Designing a minibinder for a DUF4333 domain-containing protein

The target was a DUF4333 domain-containing protein from Actinomycetota.

Target sequence: MTWSLKILATLILLSSCASGSNNLEFKVVEEAIPGVLLPDHPHLLTEVSCPEYVNGDLGTVFCTLQVAGKEISVSVIGPDMTNSFTVNPRIKIVKAIQLAQEVKRRLDDDLGVENKIECAPEIRVAHPGELFECEIIDQNGGLHYLQTKIIDFDGSFEIIG

Starting binder: MSSEEEEVEEELKKLSNSELIELALEFWRNHSITVRFGKFRPSKYDSKLIKRELVEMFKERRQ

Modelled complex:
């Protein structure tokens, strides 16, 4: 009966084989994605998960992450000759600052006056139906409100309320 | 400048900044204005047409 000693040796070998070097390489890519994709607000991207790859090569990799309460997929390409990664989200991330700038440009152009506009929340994923609430502060300090709704996956929006 | 444009500008001067903004917001809501980042939806409205419409809306509210 020769198989009882082999079972013990097999268990020891399996525990030593799993390892950290693949995890470190995947962890480096996962840790870099927020700063590449959203350099102004990397903390808004969480739970970054990339698939494991056997030899550590990076071709095109599809990772997932959480942003604004939604899971999105990103493609990661690289590194290039400058050791840079390219990260492309499959769905646009819309920033309130950029949306407010577009509303401001339009309001100022139509009226020929200058106004201050702030919108919230700070970020939305560009799913149709997602809302921003905006506050307009006029030149006399008066407050006005409008609401916007995202209408496509490119982040186009309508002014609704 | 045409005399129509001068009349519209004179009527607009009667509005406070707050009234002007509220009329513009109502105009945008009524016309379903779509905005694309880095591109605007082709506007059927230039500044002159918008100002004329705001004046008409203002006159209707005075009744």
């Amino acid at each position: 009966m020769t198989w009882s000693l082999k079972i013990l040796a097999t268990l020891i070998l399996l525990s030593s084989c799993a390892s950290g070097s693949n995890n470190l390489e995947f962890k480096v890519v996962e840790e870099a994605i927020p700063g590449v994709l959203l350099p102004d607000h990397p903390h808004l991207l969480t739970e970054v998960s990339c698939p494991e790859y056997v030899n550590g090569d990076l071709g095109t990799v599809f990772c997932t992450l959480q942003v604004a309460g939604k899971e999105i997929s990103v493609s990661v390409i690289g590194p290039d000759m400058t050791n840079s990664f390219t990260v492309n989200p499959r769905i646009k991330i819309v920033k309130a600052i950029q949306l407010a700038q577009e509303v401001k440009r339009r309001l100022d152009d139509d009226l020929g006056v200058e106004n201050k506009i702030e919108c919230a929340p700070e970020i939305r994923v560009a799913h149709p139906g997602e809302l921003f609430e905006c506050e307009i502060i006029d030149q006399n300090g008066g407050l006005h409100y409008l609401q916007t709704k995202i209408i496509d996956f490119d982040g186009s929006f309508e002014i609704i309320g | 400048m045409s005399s129509e444009e001068e009349e519209v500008e004179e009527e607009l001067k009667k509005l406070s900044n707050s009234e002007l903004i509220e009329l513009a917001l109502e105009f945008w809501r009524n016309h379903s204005i779509t905005v694309r980042f880095g591109k605007f939806r082709p506007s059927k409205y230039d500044s002159k047409l918008i100002k004329r419409e705001l004046v008409e809306m203002f006159k209707e509210r005075r009744q």

Every structure and binding outcome here was computed, and none was checked by experiment.

Candidate 1. S18G and L25A were predicted to impair binding, and the complex could no longer be modelled reliably. Both sat in the binder's second helix, where Ser18 had only grazed the target but Leu25 had rested against its Ile136 and Leu146. Alanine may have been too short to cover that greasy patch, and glycine may have loosened the helix. The starting design remained the incumbent.

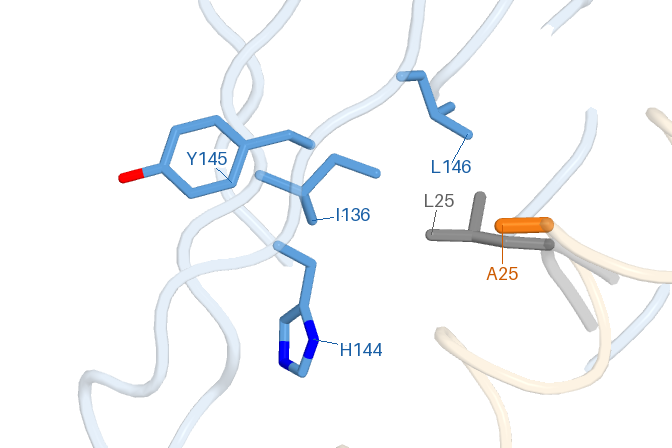
L25A near target Ile136, His144, Tyr145 and Leu146, with the old side chain gray, the new one orange and target residues blue. Throughout, dashed lines are the polar contacts of just the one model drawn; the text follows the consensus of the predictions, so the two can differ.

Candidate 2. With F37N and F40H in its loop, the binder was predicted to bind about as before. Phe37 had lain among target Val94, Gln98, Leu99, Glu102, Gly155 and Phe157. Asn37 instead hydrogen-bonded to the target's Asp154 backbone and, through its own backbone, to Ser156. His40 kept little of Phe40's contact with target Arg105 and Arg106, while binder Ser47 gained a bond to the target's Asp110 backbone. New polar contacts may have offset the lost packing. Neither mutation was kept.

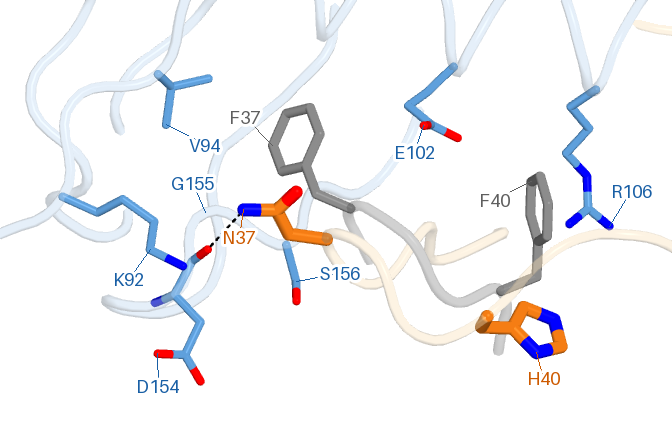
F37N and F40H with target residues including Val94, Glu102, Arg106, Asp154 and Ser156.

Candidate 3. Carrying I33A and K51H, the binder formed a weaker predicted interaction than the incumbent, with no dependable placement on the target. Ile33, in the loop, had leaned on target Arg106 and paired backbones with Ile159, while Lys51, in the third helix, had scarcely reached target Asp110. Alanine can make the same backbone bond, so the lost bulk may have mattered, though K51H could also have been responsible.

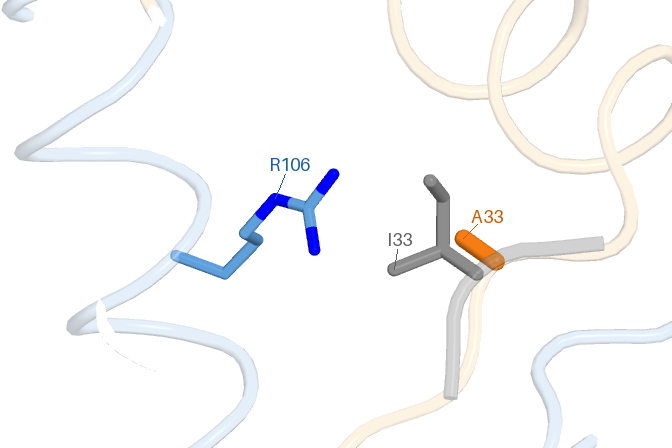
I33A beside target Arg106.

Candidate 4. E22D and L25F were expected to weaken binding, and no trustworthy complex emerged. Binder Glu22 had hydrogen-bonded to target His144, which the shorter aspartate might have struggled to reach. Phenylalanine at position 25 may have been too bulky beside target Ile136 and Leu146. Together with the alanine result, this hinted at a site suited to a medium-sized side chain, although neither mutation was tested alone.

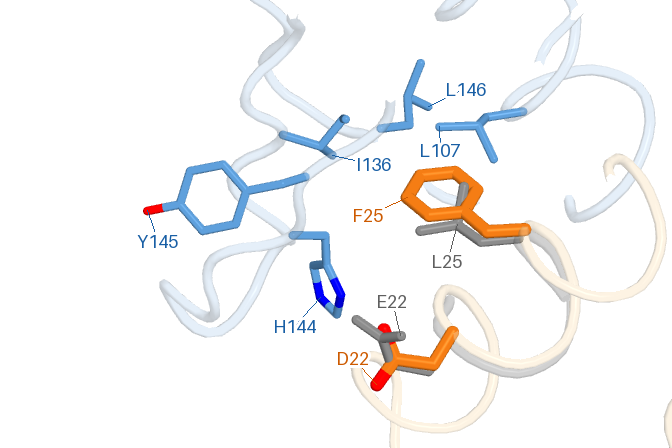
L25F and E22D near target Leu107, Ile136, His144, Tyr145 and Leu146.

Candidate 5. Given L25I and W28Y, the binder was predicted to bind far more readily. Ile25 kept contact with target Leu146 and exchanged Ile136 for Gly161. Tyr28 preserved tryptophan's contacts with target Leu107 and Ile159 and its hydrogen bond to Asp110, while trading Arg106 for Leu146. Elsewhere, binder Ser32 met target Glu158, binder Val35 met target Ile159, and the binder's Tyr45 backbone bonded to target Arg106, which binder Phe40 released. The slimmer ring may have let helix and loop settle more snugly, but the credit belonged to the pair. This became the incumbent.

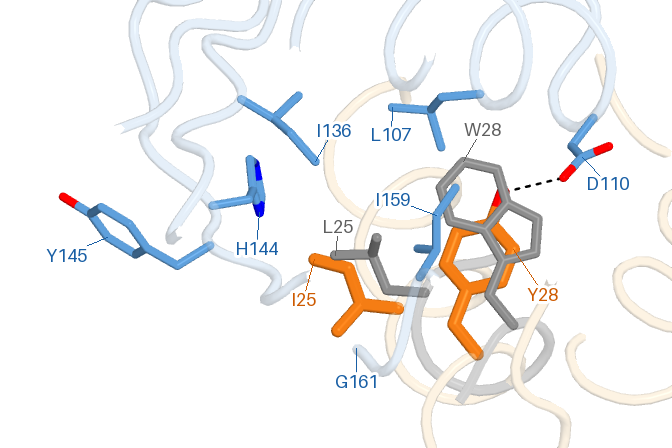
W28Y and L25I with target residues including Leu107, Asp110, Ile136, Ile159 and Gly161.

Candidate 6. With E22R and R36N, the binder's modelled interaction roughly matched the incumbent's. Arg22 lost glutamate's hydrogen bond to target His144 and only brushed it. In the loop, Arg36 had by now only faint contact with the target, and Asn36 made a hydrogen bond to target Ser156. The changes may have cancelled, or both may have mattered little. The incumbent stayed.

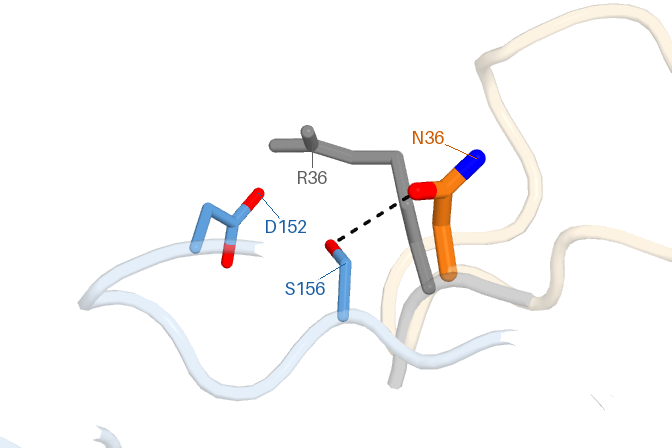
R36N near target Asp152 and Ser156.

Candidate 7. S18Y and F37I were predicted to reduce binding. Tyr18 reached target His144, as did binder Ile25. Ile37 kept target Gly155 and Phe157 and gained a backbone bond to Ser156, but gave up Val94, Gln98, Leu99 and Glu102. Binder Asn17 and Ser47 also lost their packing with target Gln139 and Asp109, respectively. Isoleucine plausibly offered neither phenylalanine's reach nor the side-chain hydrogen bonding that may have compensated with asparagine.

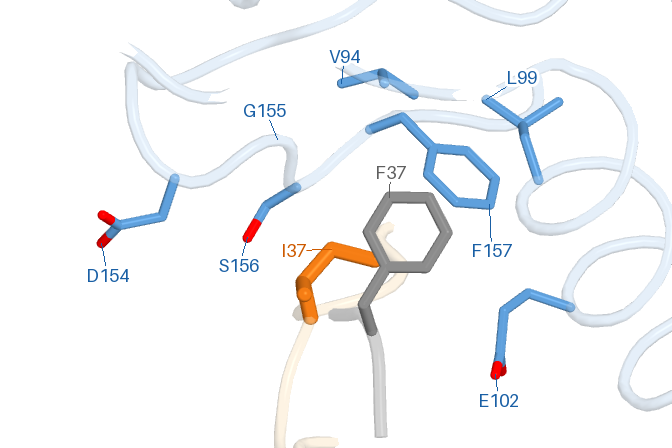
F37I with target residues including Val94, Leu99, Glu102, Gly155 and Phe157.

Candidate 8. Bearing L20V and F37I, the binder was expected to bind less readily. Val20, in the second helix, still touched target Leu111 as leucine had. Ile37 lost all the ring's packing and made only the backbone bond to target Ser156, and binder Asn17 again drew away from target Gln139. A second setback with F37I cast suspicion on that mutation, without clearing its partners.

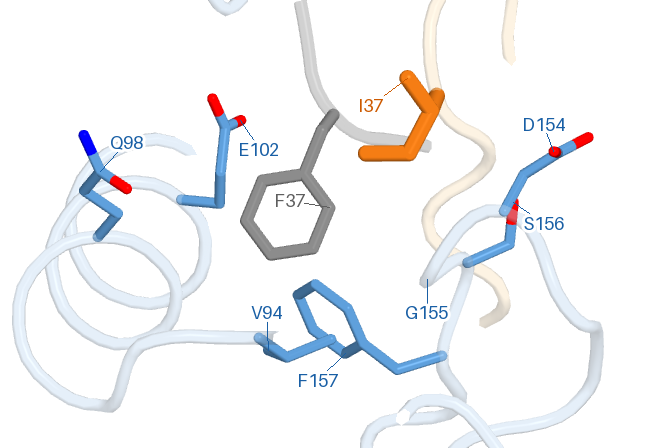
F37I with target residues including Val94, Gln98, Glu102, Ser156 and Phe157.

Candidate 9. Carrying E22K and S47R, the binder made a weaker computed interaction than the incumbent. Lys22 lay against target His144 without glutamate's hydrogen bond. Arg47, in the third helix, formed a salt bridge with target Asp109 but gave up serine's bond to Asp110, and the binder's Tyr45 backbone lost its bond to target Arg106. Since position 22 had shed its bond before without a net penalty, disruption around position 47 seemed the likelier cost.

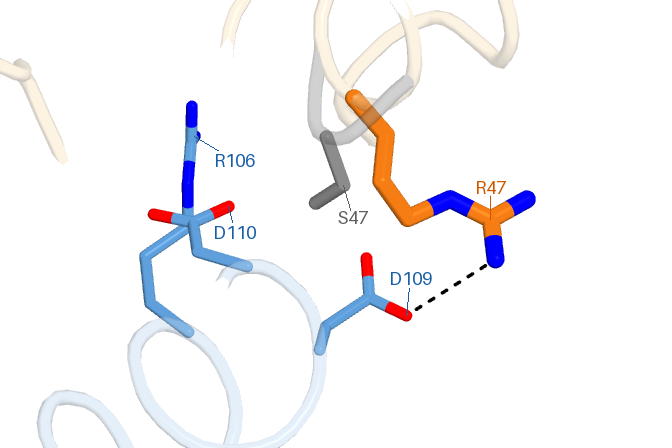
S47R near target Arg106, Asp109 and Asp110.

Candidate 10. N17Q and V35F were predicted to improve binding. Phe35 retained valine's backbone pairing with target Phe157 and its contacts with Phe157 and Ile159, while extending to Glu102, Val103 and Arg106. The ring appeared to fill space between the target's helix and strand that valine had left open. Gln17, in the second helix, kept target Asp138 but lost asparagine's hold on Gln139. Nearby contacts shuffled, with binder Tyr28 exchanging target Leu146 for Arg106. Phe35 offered the more obvious explanation, but neither mutation was tested alone, and both passed into the new incumbent.

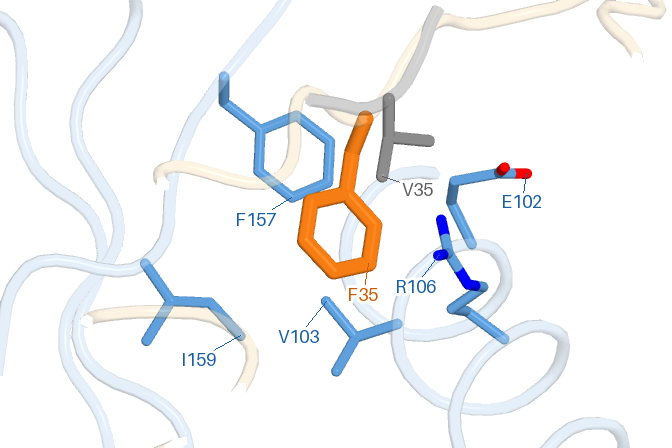
V35F among target Glu102, Val103, Arg106, Phe157 and Ile159.

Candidate 11. With L20F and E22Y, the binder was predicted to bind less readily. Phe20 touched target Val113 as well as Leu111, whereas Tyr22 lost the hydrogen bond to target His144 and hardly met it. Binder Ser18 gained a bond to target Asp138, and binder Arg41 a salt bridge with target Asp109. With these gains, the contacts did not readily explain the decline.

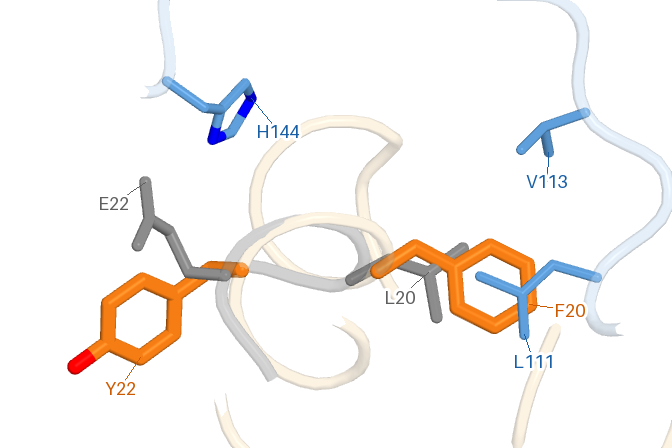
L20F and E22Y near target Leu111, Val113 and His144.

Candidate 12. Carrying F37L and L54E, the binder formed a weaker modelled interaction than the incumbent, and it shifted on the target. Leu37 held target Val94, Glu102, Gly155 and Phe157 but lost Gln98 and Leu99. Position 54, in the third helix, went from skimming target Leu111 to skimming target Val28. Binder Leu20 and Ala24 also left Leu111, though binder Ile21 reached it. Either the smaller loop side chain or a new charge near that hydrophobic spot could have prompted the move.

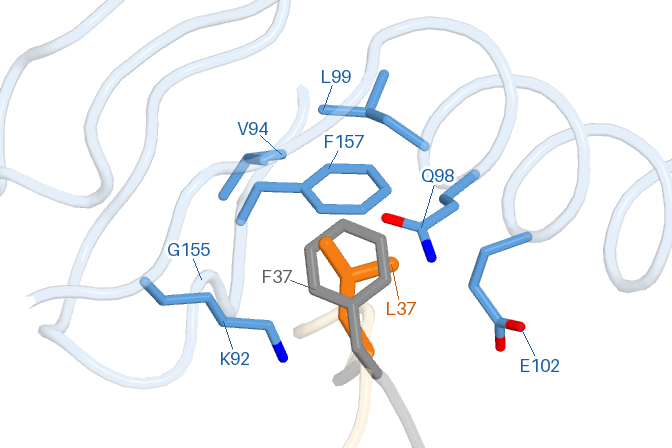
F37L with target residues including Val94, Gln98, Leu99, Glu102 and Phe157.

Candidate 13. I50T and K51R, both in the third helix, were expected to strengthen binding. Thr50 kept isoleucine's contact with target Asp110 and added a hydrogen bond to Arg106. Lys51 had rested against target Leu111, whereas Arg51 lay against Asp110 and bonded to the backbones of Asp109 and Asp110. Arginine suits the exposed carbonyls at the end of a helix, which may have helped here. Binder Gln17 also gained contact with target Val113 and bonds to Asn115 and the Glu114 backbone, while binder Ala24 and Ser47 gave up some contacts. This candidate became the incumbent.

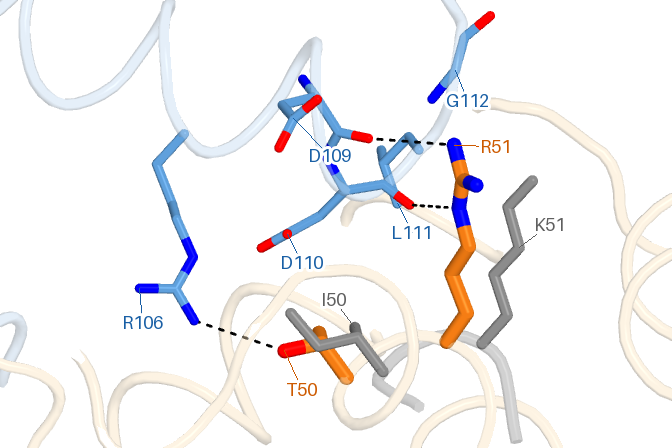
K51R and I50T near target Arg106, Asp109, Asp110, Leu111 and Gly112.

Candidate 14. Given E22Q and F35L, the binder was expected to bind much as before. Gln22 preserved the hydrogen bond to target His144 without a charge. Leu35 lost target Ile159 but kept Val103, Arg106 and Phe157, including the backbone pairing, and binder Ser32 gained a bond to target Glu158. Leucine apparently reached far enough to stand in for the ring. The incumbent was retained.

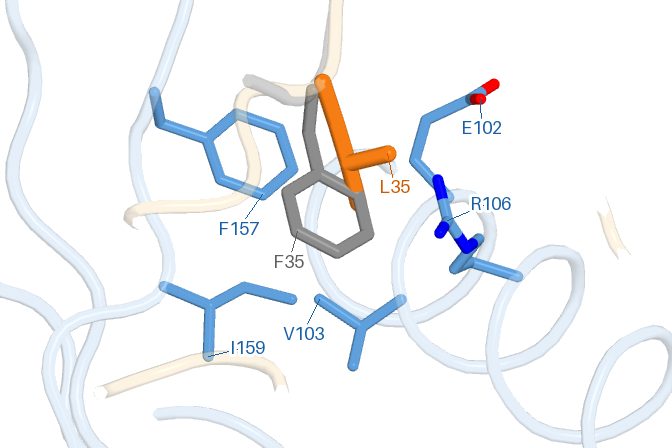
F35L among target Glu102, Val103, Arg106, Phe157 and Ile159.

Candidate 15. With L20Q and Y28H, the binder's predicted interaction was far weaker than the incumbent's. Gln20 retained little of leucine's contact with target Leu111. His28 still bonded to target Asp110 and touched Arg106 and Ile159, but lost Leu107. Binder Gln17 also let go of target Val113, Glu114 and Asn115. Both mutations put more polar groups against target leucines, which may have cost more than binder Ile21 and Ala24 recovered by reaching Leu111.

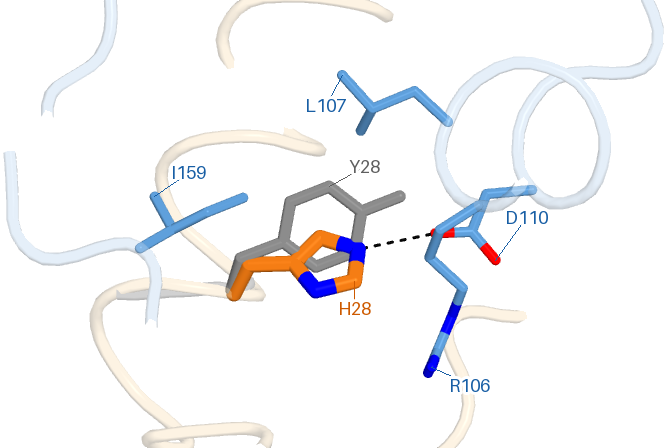
Y28H near target Arg106, Leu107, Asp110 and Ile159.

Candidate 16. Q17R and Y28Q were predicted to impair binding severely, leaving no credible model of the complex. Gln17 had bonded to target Asn115 and the backbones of Glu114 and Gln139, an arrangement the longer arginine may not have fitted. Glutamine at position 28 could still hydrogen-bond in principle, but lacked a ring to cover target Leu107 and Ile159. Either change could have been responsible.

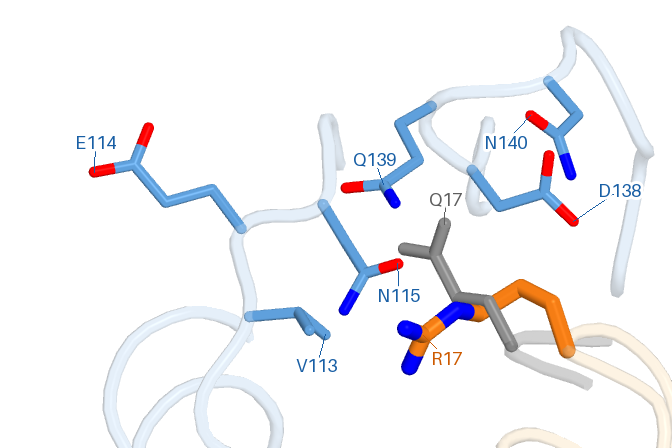
Q17R near target Val113, Glu114, Asn115, Asp138, Gln139 and Asn140.

The best design overall was candidate 13, carrying N17Q, L25I, W28Y, V35F, I50T and K51R. Its interface was modelled with confidence, and its predicted binding was far better than the starting design's.

Final binder: MSSEEEEVEEELKKLSQSELIELAIEFYRNHSITFRFGKFRPSKYDSKLTRRELVEMFKERRQ

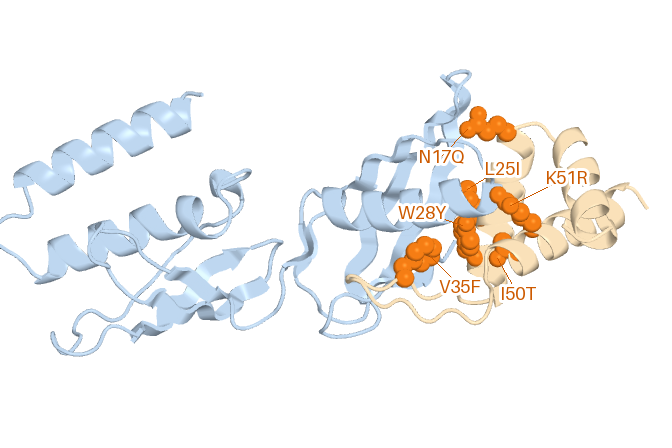
The final complex, with the target pale blue, the binder pale orange and side chains that differ from the start as orange spheres.

Because mutations came in pairs, the lessons for single positions remained inferences. In the binder's second helix, the predictions favored Tyr28, which covered target Leu107 and Ile159 while bonding to Asp110. They also favored Leu20 against target Leu111 and a medium-sized hydrophobic residue, Ile25, against target Ile136 and Leu146. Binder Gln17 suited the polar patch around target Asn115 and Gln139, and position 22 accepted glutamate or glutamine beside target His144.

In the binder's loop, the predictions favored phenylalanine or leucine at position 35, with its backbone paired to target Phe157, and phenylalanine at 37 near target Val94 and Leu99, although asparagine was tolerated there early on. In the third helix, they favored small polar Ser47 and Thr50 together with Arg51, hydrogen-bonding around target Arg106, Asp109 and Asp110.

The predictions argued against candidates with histidine or glutamine at binder position 28, alanine or phenylalanine at 25, alanine at 33, isoleucine or leucine at 37, arginine at 17 or 47, or any of the replacements tried for Leu20.